The site on MORN repeat-containing protein 1, a chordate protein, poses a problem of mixed chemistry. Its strands expose aromatic and aliphatic side chains, with charged residues among them and in the surrounding loops. A binder has to cover nonpolar surface while accommodating those charges. The starting design is a helical minibinder of 67 residues. All structures and binding effects here are predicted in silico, not measured.

Target sequence: MEVAKQNYYVGETSNQLRDGYGVYYYANRFFRYEGDWVKGKKHGHGKLLMKDGSYYEGEFKDGEIDGHGFRKWEATGDNYSGEFLKGEMHGHGVMNYADGSQYRGEFDHNQRHGTGVLTDRGGNEYEGAWYKNKKHGQGVQTFL

Starting binder: MSFFERMLKALKKEGKITEEEADDLKFIFRLLKADENFSKLPPEVKEAFEEYFKERLSPEVYEKAKK

Co-folded model of the target and the binder:
């Protein structure tokens, strides 16, 4: 008999709700959450682990990735440290790209936005405006 | 309506998922942006979700919701 793939929680409870520290195994077995829970929802600090080695570690609020955290994408080798809103890069953060370049600045809906600095592997920099991941408006390009 | 929205609706209609479980899955869908681009998910992730839905829905309901 196959053991049914079920969502499953091991951890602290209060009034029959997930509350305190606990581990939640998703039925798909690709995702696992380890961290804090309040009144049945992910809240506080936690780590969302993925089978391919990708992960998020940081703040959760009311069941959402929200606040400061770190995310690694195993498929690309990229990582991000900074602010999130409902699972998306938002506000200020630092993206390290697998090709050796780095962006430090503002994000909106997972995209480079507002003001930021992109430094390539060779040390060349663009500091200026960004819109939907593209250099925009005014900026300063510095070649090394 | 996205693939995942249709599948969740089917699961709820069949009584196969609680509101708590649905919320836990919606969090994952949002994180992956799966509602927009199911076909572009990594094969392992896509297959895992398909297996999850197939195990809980009758073949007839699954195929109807898939469209």
């Amino acid at each position: 008999m196959e053991v049914a793939k079920q969502n499953y929680y091991v951890g602290e409870t209060s009034n029959q709700l997930r509350d305190g520290y606990g581990v939640y195994y998703y039925a798909n077995r690709f995702f696992r959450y380890e961290g804090d829970w309040v009144k049945g929802k992910k809240h506080g600090h936690g780590k969302l682990l993925m089978k391919d080695g990708s992960y998020y570690e940081g703040e959760f609020k009311d069941g959402e990735i929200d606040g400061h955290g770190f995310r690694k994408w195993e498929a690309t080798g990229d990582n991000y440290s900074g602010e999130f809103l409902k699972g998306e890069m938002h506000g200020h953060g630092v993206m390290n790209y697998a090709d050796g370049s780095q962006y430090r600045g503002e994000f909106d809906h997972n995209q480079r936005h507002g003001t930021g600095v992109l430094t390539d592997r060779g040390g060349n920099e663009y500091e200026g405006a960004w819109y939907k991941n593209k250099k925009h408006g005014q900026g300063v390009q510095t070649f090394l | 309506m996205s693939f995942f929205e249709r599948m969740l609706k089917a699961l709820k209609k069949e009584g196969k998922i609680t509101e708590e479980e649905a919320d836990d899955l919606k969090f994952i869908f949002r994180l992956l942006k799966a509602d927009e681009n199911f076909s572009k998910l990594p094969p392992e992730v896509k297959e895992a979700f398909e297996e999850y839905f197939k195990e809980r829905l009758s073949p007839e309901v699954y195929e109807k919701a898939k469209k």

Each variant carries substitutions in the binder and is made from, and compared with, the reference, the best design up to that point.

## Variant 1: E20W and I28M

On binder helix 2, E20 forms a salt bridge with target R18, and I28 rests against target Y26, F31 and L48. The predicted affinity is severely compromised. No reliable pose emerges, so contacts cannot show which substitution is responsible.

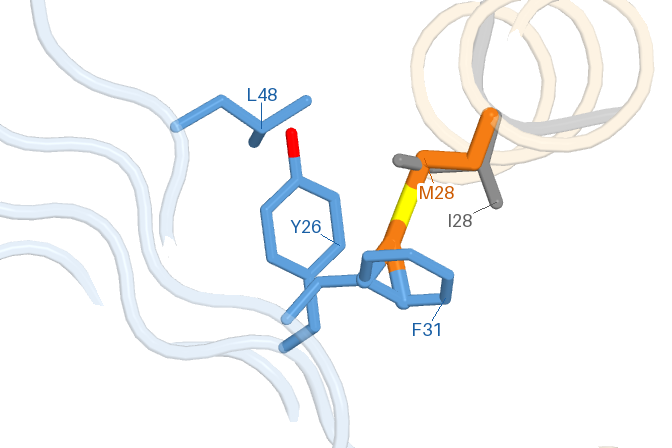
I28M beside target Y26, F31 and L48, with the old side chain gray, the new one orange and target residues blue. Each close-up shows one of several predicted models, with close polar atoms joined by dashes; the description keeps to bonds found in a majority of the models.

## Variant 2: E20L and K33R

Binder E20 pairs with target R18, and binder loop residue K33 with target E88. Predicted engagement is comparable to the reference, which stays. L20 only grazes target L17, R18 and G40, and R33 grazes E88 and N110, while binder L31 gains a backbone hydrogen bond to target R71. Both salt bridges are gone, which suggests that neither is essential.

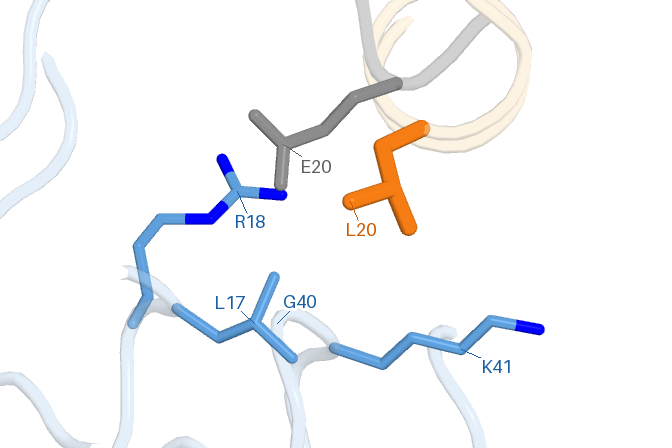
E20L with target L17, R18, G40 and K41.

## Variant 3: I28A

Binder I28 lies against target Y26, F31 and L48. The computed outcome is a loss, with no dependable pose. A methyl group is probably too small to cover this hydrophobic patch.

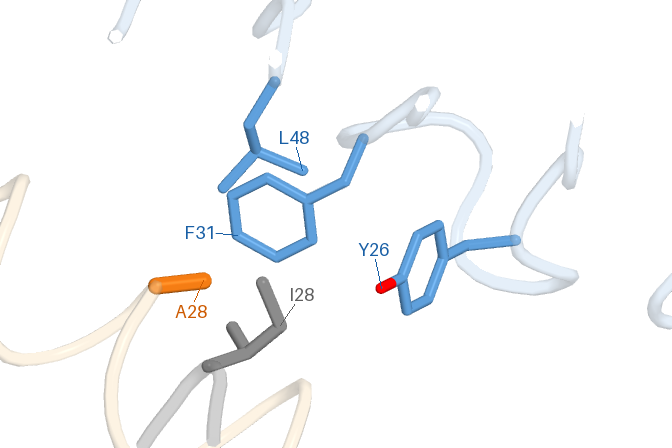
I28A with target Y26, F31 and L48.

## Variant 4: L31N

Binder L31, on helix 2, leans on target R71. The bottom line is poorer predicted binding, and the binder cannot be placed with confidence. The neighbourhood includes target L48, M50 and I65, so an amide likely gives up water without finding good polar partners.

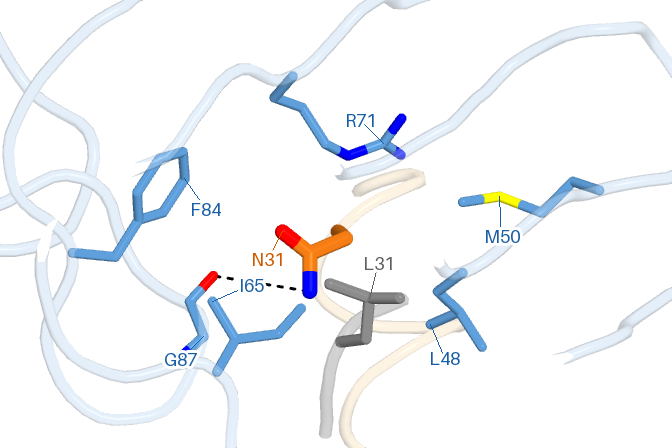
L31N with target L48, M50, I65, R71, F84 and G87.

## Variant 5: E20D and R56Q

Binder E20 pairs with target R18, while R56, on helix 3, hydrogen-bonds to the backbone of target K5. Modelled affinity is compromised. D20 only brushes target L17 and R18, and Q56 only brushes K5. Both shorter side chains seem to lack reach. Since variant 2 tolerates losing the R18 bridge, R56Q is the likelier cause, though it is not isolated.

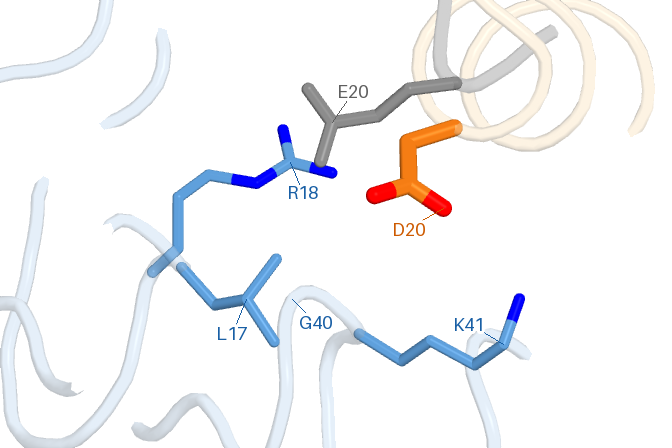
E20D with target L17, R18, G40 and K41.

## Variant 6: F27M and L31F

On helix 2, binder F27 contacts target K42, L48, F60 and I65, and binder L31 contacts target R71. Predicted engagement improves, and this variant becomes the reference.

M27 lies against target E64 and I65. The new ring at 31 reaches target F31, L48, M50, Y56, I65 and R71, with a backbone hydrogen bond to R71. Binder E21 and D24 gain hydrogen bonds to target N7 and Y26, although D24 loses its bonds to target R18 and Y24. The ring plausibly fills a hydrophobic pocket, perhaps with flexible methionine making room, but the credit belongs to the pair.

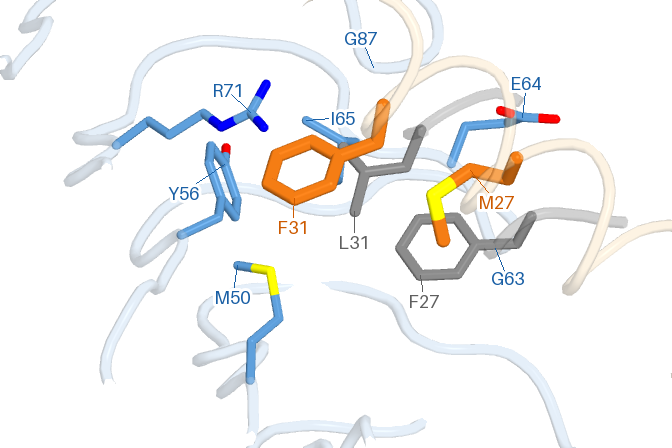
L31F and F27M with target M50, Y56, G63, E64, I65, R71 and G87.

## Variant 7: E21D and F31L

Binder E21 hydrogen-bonds to target N7, and binder F31 fills the pocket by target M50 and Y56. Against the reference, the prediction is a loss. D21 merely skims target N7 and Y24. Leucine keeps much of the pocket but misses target F31 and L48. Poorer filling, the lost hydrogen bond or both could explain this.

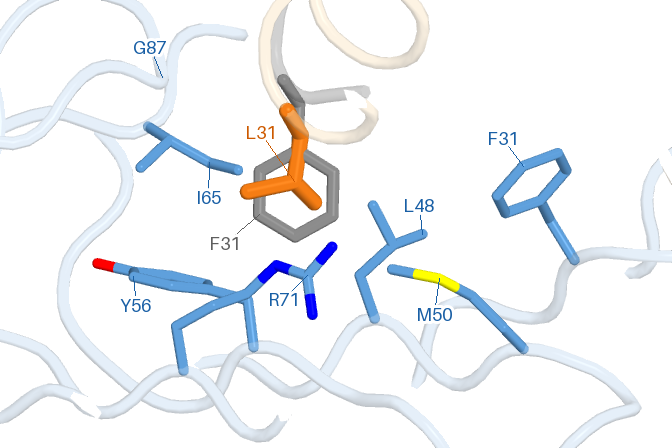
F31L with target F31, L48, M50, Y56, I65, R71 and G87.

## Variant 8: E20R and L25R

Binder E20 pairs with target R18, and L25, also on helix 2, hardly reaches target N28. The bottom line is far poorer computed binding, with no credible pose. Arginine at 20 may repel target R18, but the effect of L25R cannot be separated from this.

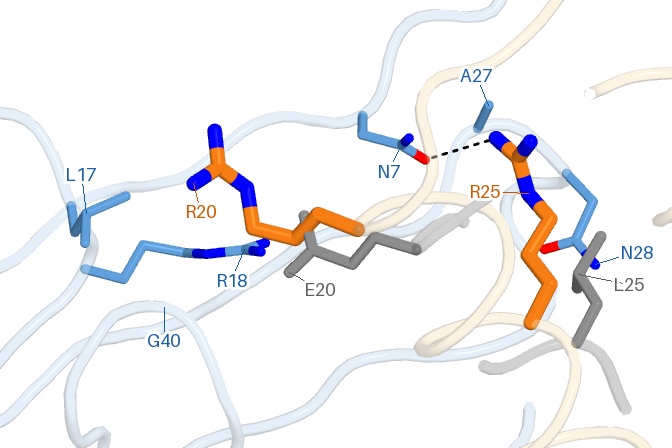
E20R and L25R with target N7, L17, R18, A27, N28 and G40.

## Variant 9: R30N and F31E

On helix 2, binder R30 forms a salt bridge with target E64, and binder F31 occupies the pocket. Predicted affinity is severely compromised, and the pose is uncertain. Asparagine cannot keep the salt bridge, and a carboxylate is probably costly to bury, even near target R71.

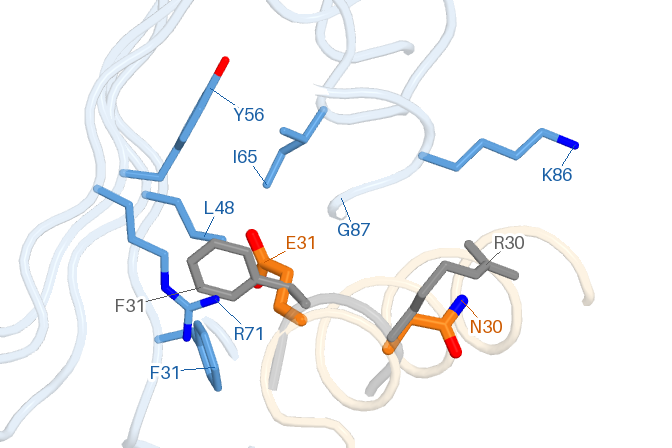
F31E and R30N, laid onto the earlier design's pose, with target F31, L48, Y56, I65, R71, K86 and G87.

## Variant 10: R30K and L32N

Binder R30 pairs with target E64, and L32, on the same helix, touches target F31. Modelled engagement is greatly reduced. K30 lies against target E88 instead, and N32 against target M50. Keeping the positive charge does not preserve the bridge, and an amide likely suits methionine poorly; either change may dominate.

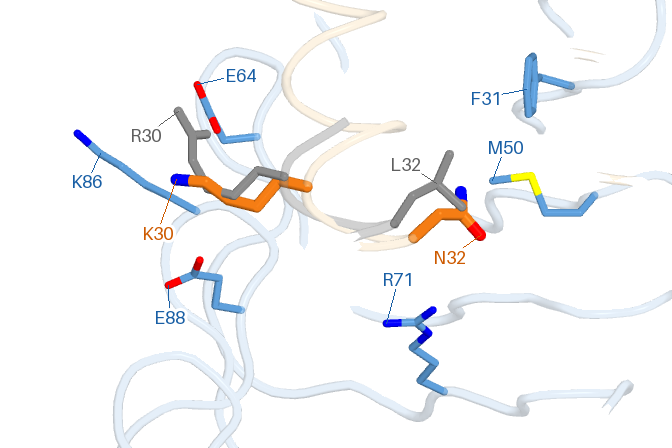
R30K and L32N with target F31, M50, E64, R71, K86 and E88.

## Variant 11: E44V and A48Y

Binder E44 and A48, on helix 3, both touch target F30. The predicted outcome is a loss. V44 keeps that contact and Y48 spreads over target N28, F30 and F31, but binder Y52 leaves target A27 and N28. The added bulk may displace Y52.

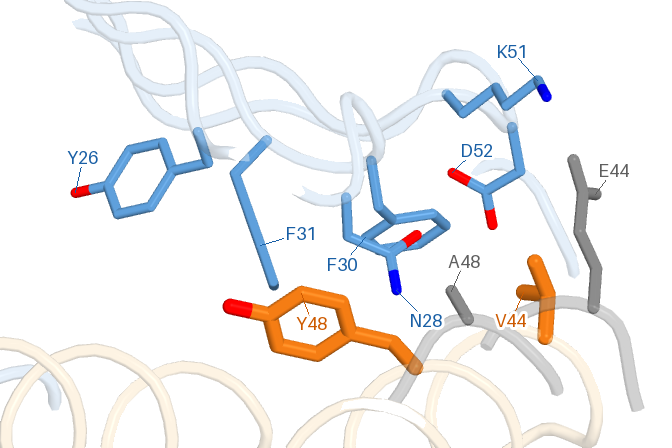
A48Y and E44V with target Y26, N28, F30, F31, K51 and D52.

## Variant 12: Y52N

Binder Y52, on helix 3, covers target A27 and N28. The bottom line is poorer predicted binding. N52 scarcely meets A27, and binder R56 loses its hydrogen bond to the target K5 backbone. The ring probably helps seat this end of the helix.

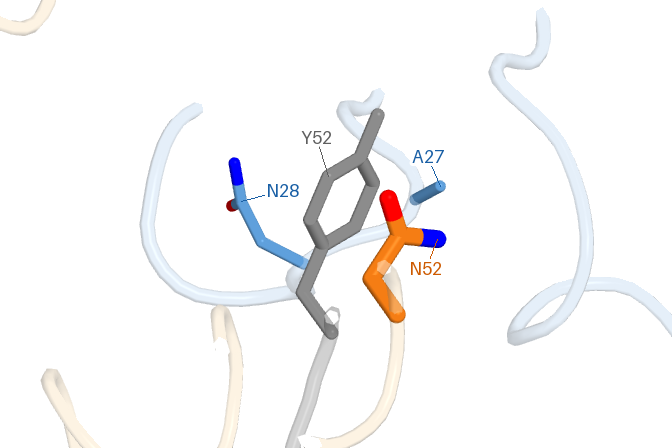
Y52N with target A27 and N28.

## Variant 13: F49W and Y52P

On helix 3, binder F49 touches target F31, and Y52 touches target A27 and N28. Computed affinity is compromised. W49 keeps its contact, but P52 retains only N28, and the bond from binder R56 to target K5 disappears again. This fits a need for the ring at 52, and proline may also distort the helix. The share of F49W is unknown.

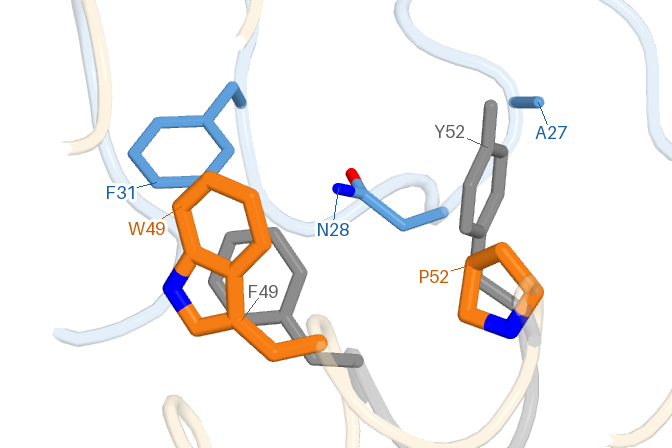
F49W and Y52P with target A27, N28 and F31.

## Variant 14: K33G

In the current reference, binder loop residue K33 has no lasting contact with the target. Predicted engagement improves, and K33G is carried forward. Glycine makes no lasting contact either, while the distant binder E55 gains a salt bridge with target R29. Local contacts do not explain the gain; glycine may ease the turn out of helix 2.

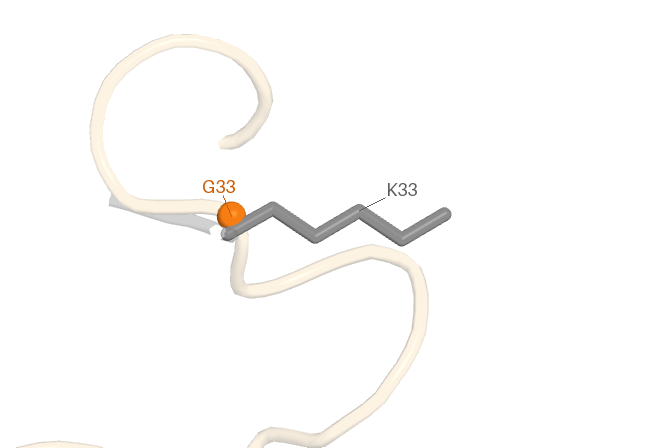
K33G, with no target residue close enough to be drawn.

## Variant 15: F31Q

Binder F31 sits among target L48, M50, Y56, I65 and R71. The modelled outcome is a large loss. Q31 hydrogen-bonds to target R71 and touches I65 and G87, but leaves L48, M50 and Y56. Binder I28 also loses target L48. This single substitution suggests that a polar bond cannot replace nonpolar filling here.

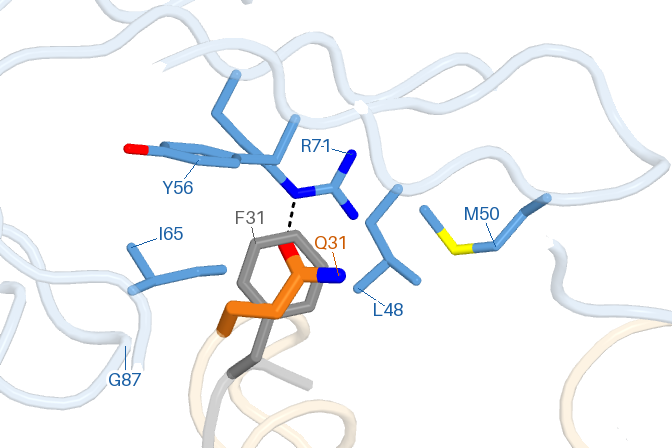
F31Q with target L48, M50, Y56, I65, R71 and G87.

## Variant 16: I28F and F29E

Binder I28 touches target Y26, F31 and L48, while its neighbour F29 makes no persistent contact. The bottom line is improved predicted binding, and both substitutions are kept.

F28 meets the same target residues, and E29 stays off the interface. Binder M27 gains target G87, and R30 gains K86 and E88. Binder D24 loses its hydrogen bond to target Y26, and binder F31 loses L48. A ring at 28 may cover the aromatic patch better, and glutamate may suit a position away from the target, but neither is tested alone.

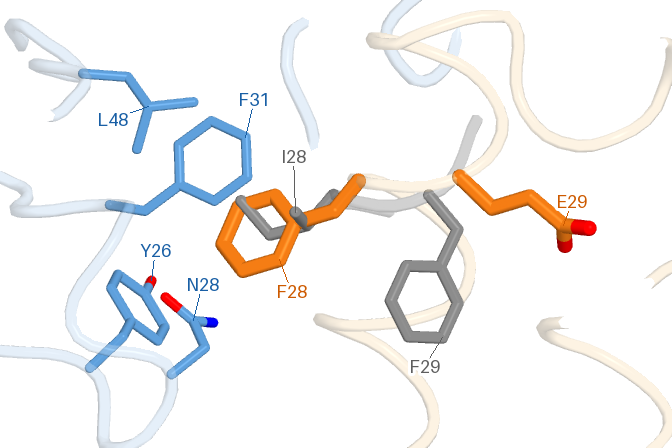
I28F and F29E with target Y26, N28, F31 and L48.

## What the target asks of a binder

Variant 16 is the best design overall, carrying F27M, I28F, F29E, L31F and K33G. It is predicted to bind far better than the start, with a confidently modelled interface.

Final binder: MSFFERMLKALKKEGKITEEEADDLKMFERFLGADENFSKLPPEVKEAFEEYFKERLSPEVYEKAKK

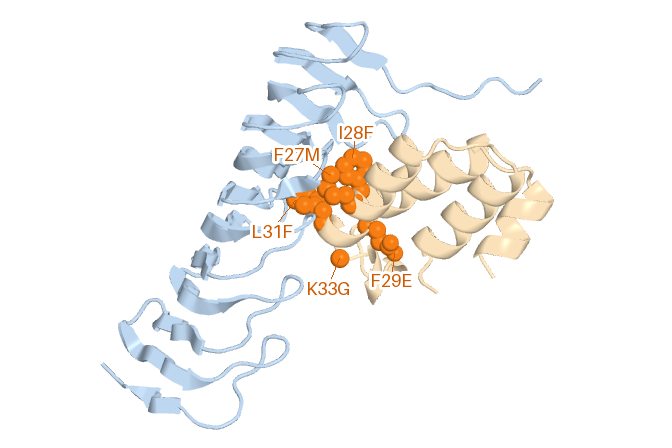
The final complex, with the target pale blue, the binder pale orange and side chains that differ from the start as orange spheres.

The predictions favor a hydrophobic core on binder helix 2. Phenylalanine at 31 fills the pocket by target M50, Y56, I65 and R71, and a large nonpolar residue at 28 covers target Y26, F31 and L48. M27 and L32 flank them, and R30 pairs with target E64, although these are only tested in combination. Glycine is favored at loop position 33.

On binder helix 3, the predictions favor tyrosine at 52 against target A27 and N28. More tentatively, they favor a small residue at 48 beside target F30 and an arginine at 56 that reaches the target K5 backbone. The salt bridge from binder E20 to target R18 appears dispensable, though variants with tryptophan or arginine there fare badly.

The clearest things to avoid, by these predictions, are a polar side chain at binder position 31, alanine at 28 and loss of the ring at 52.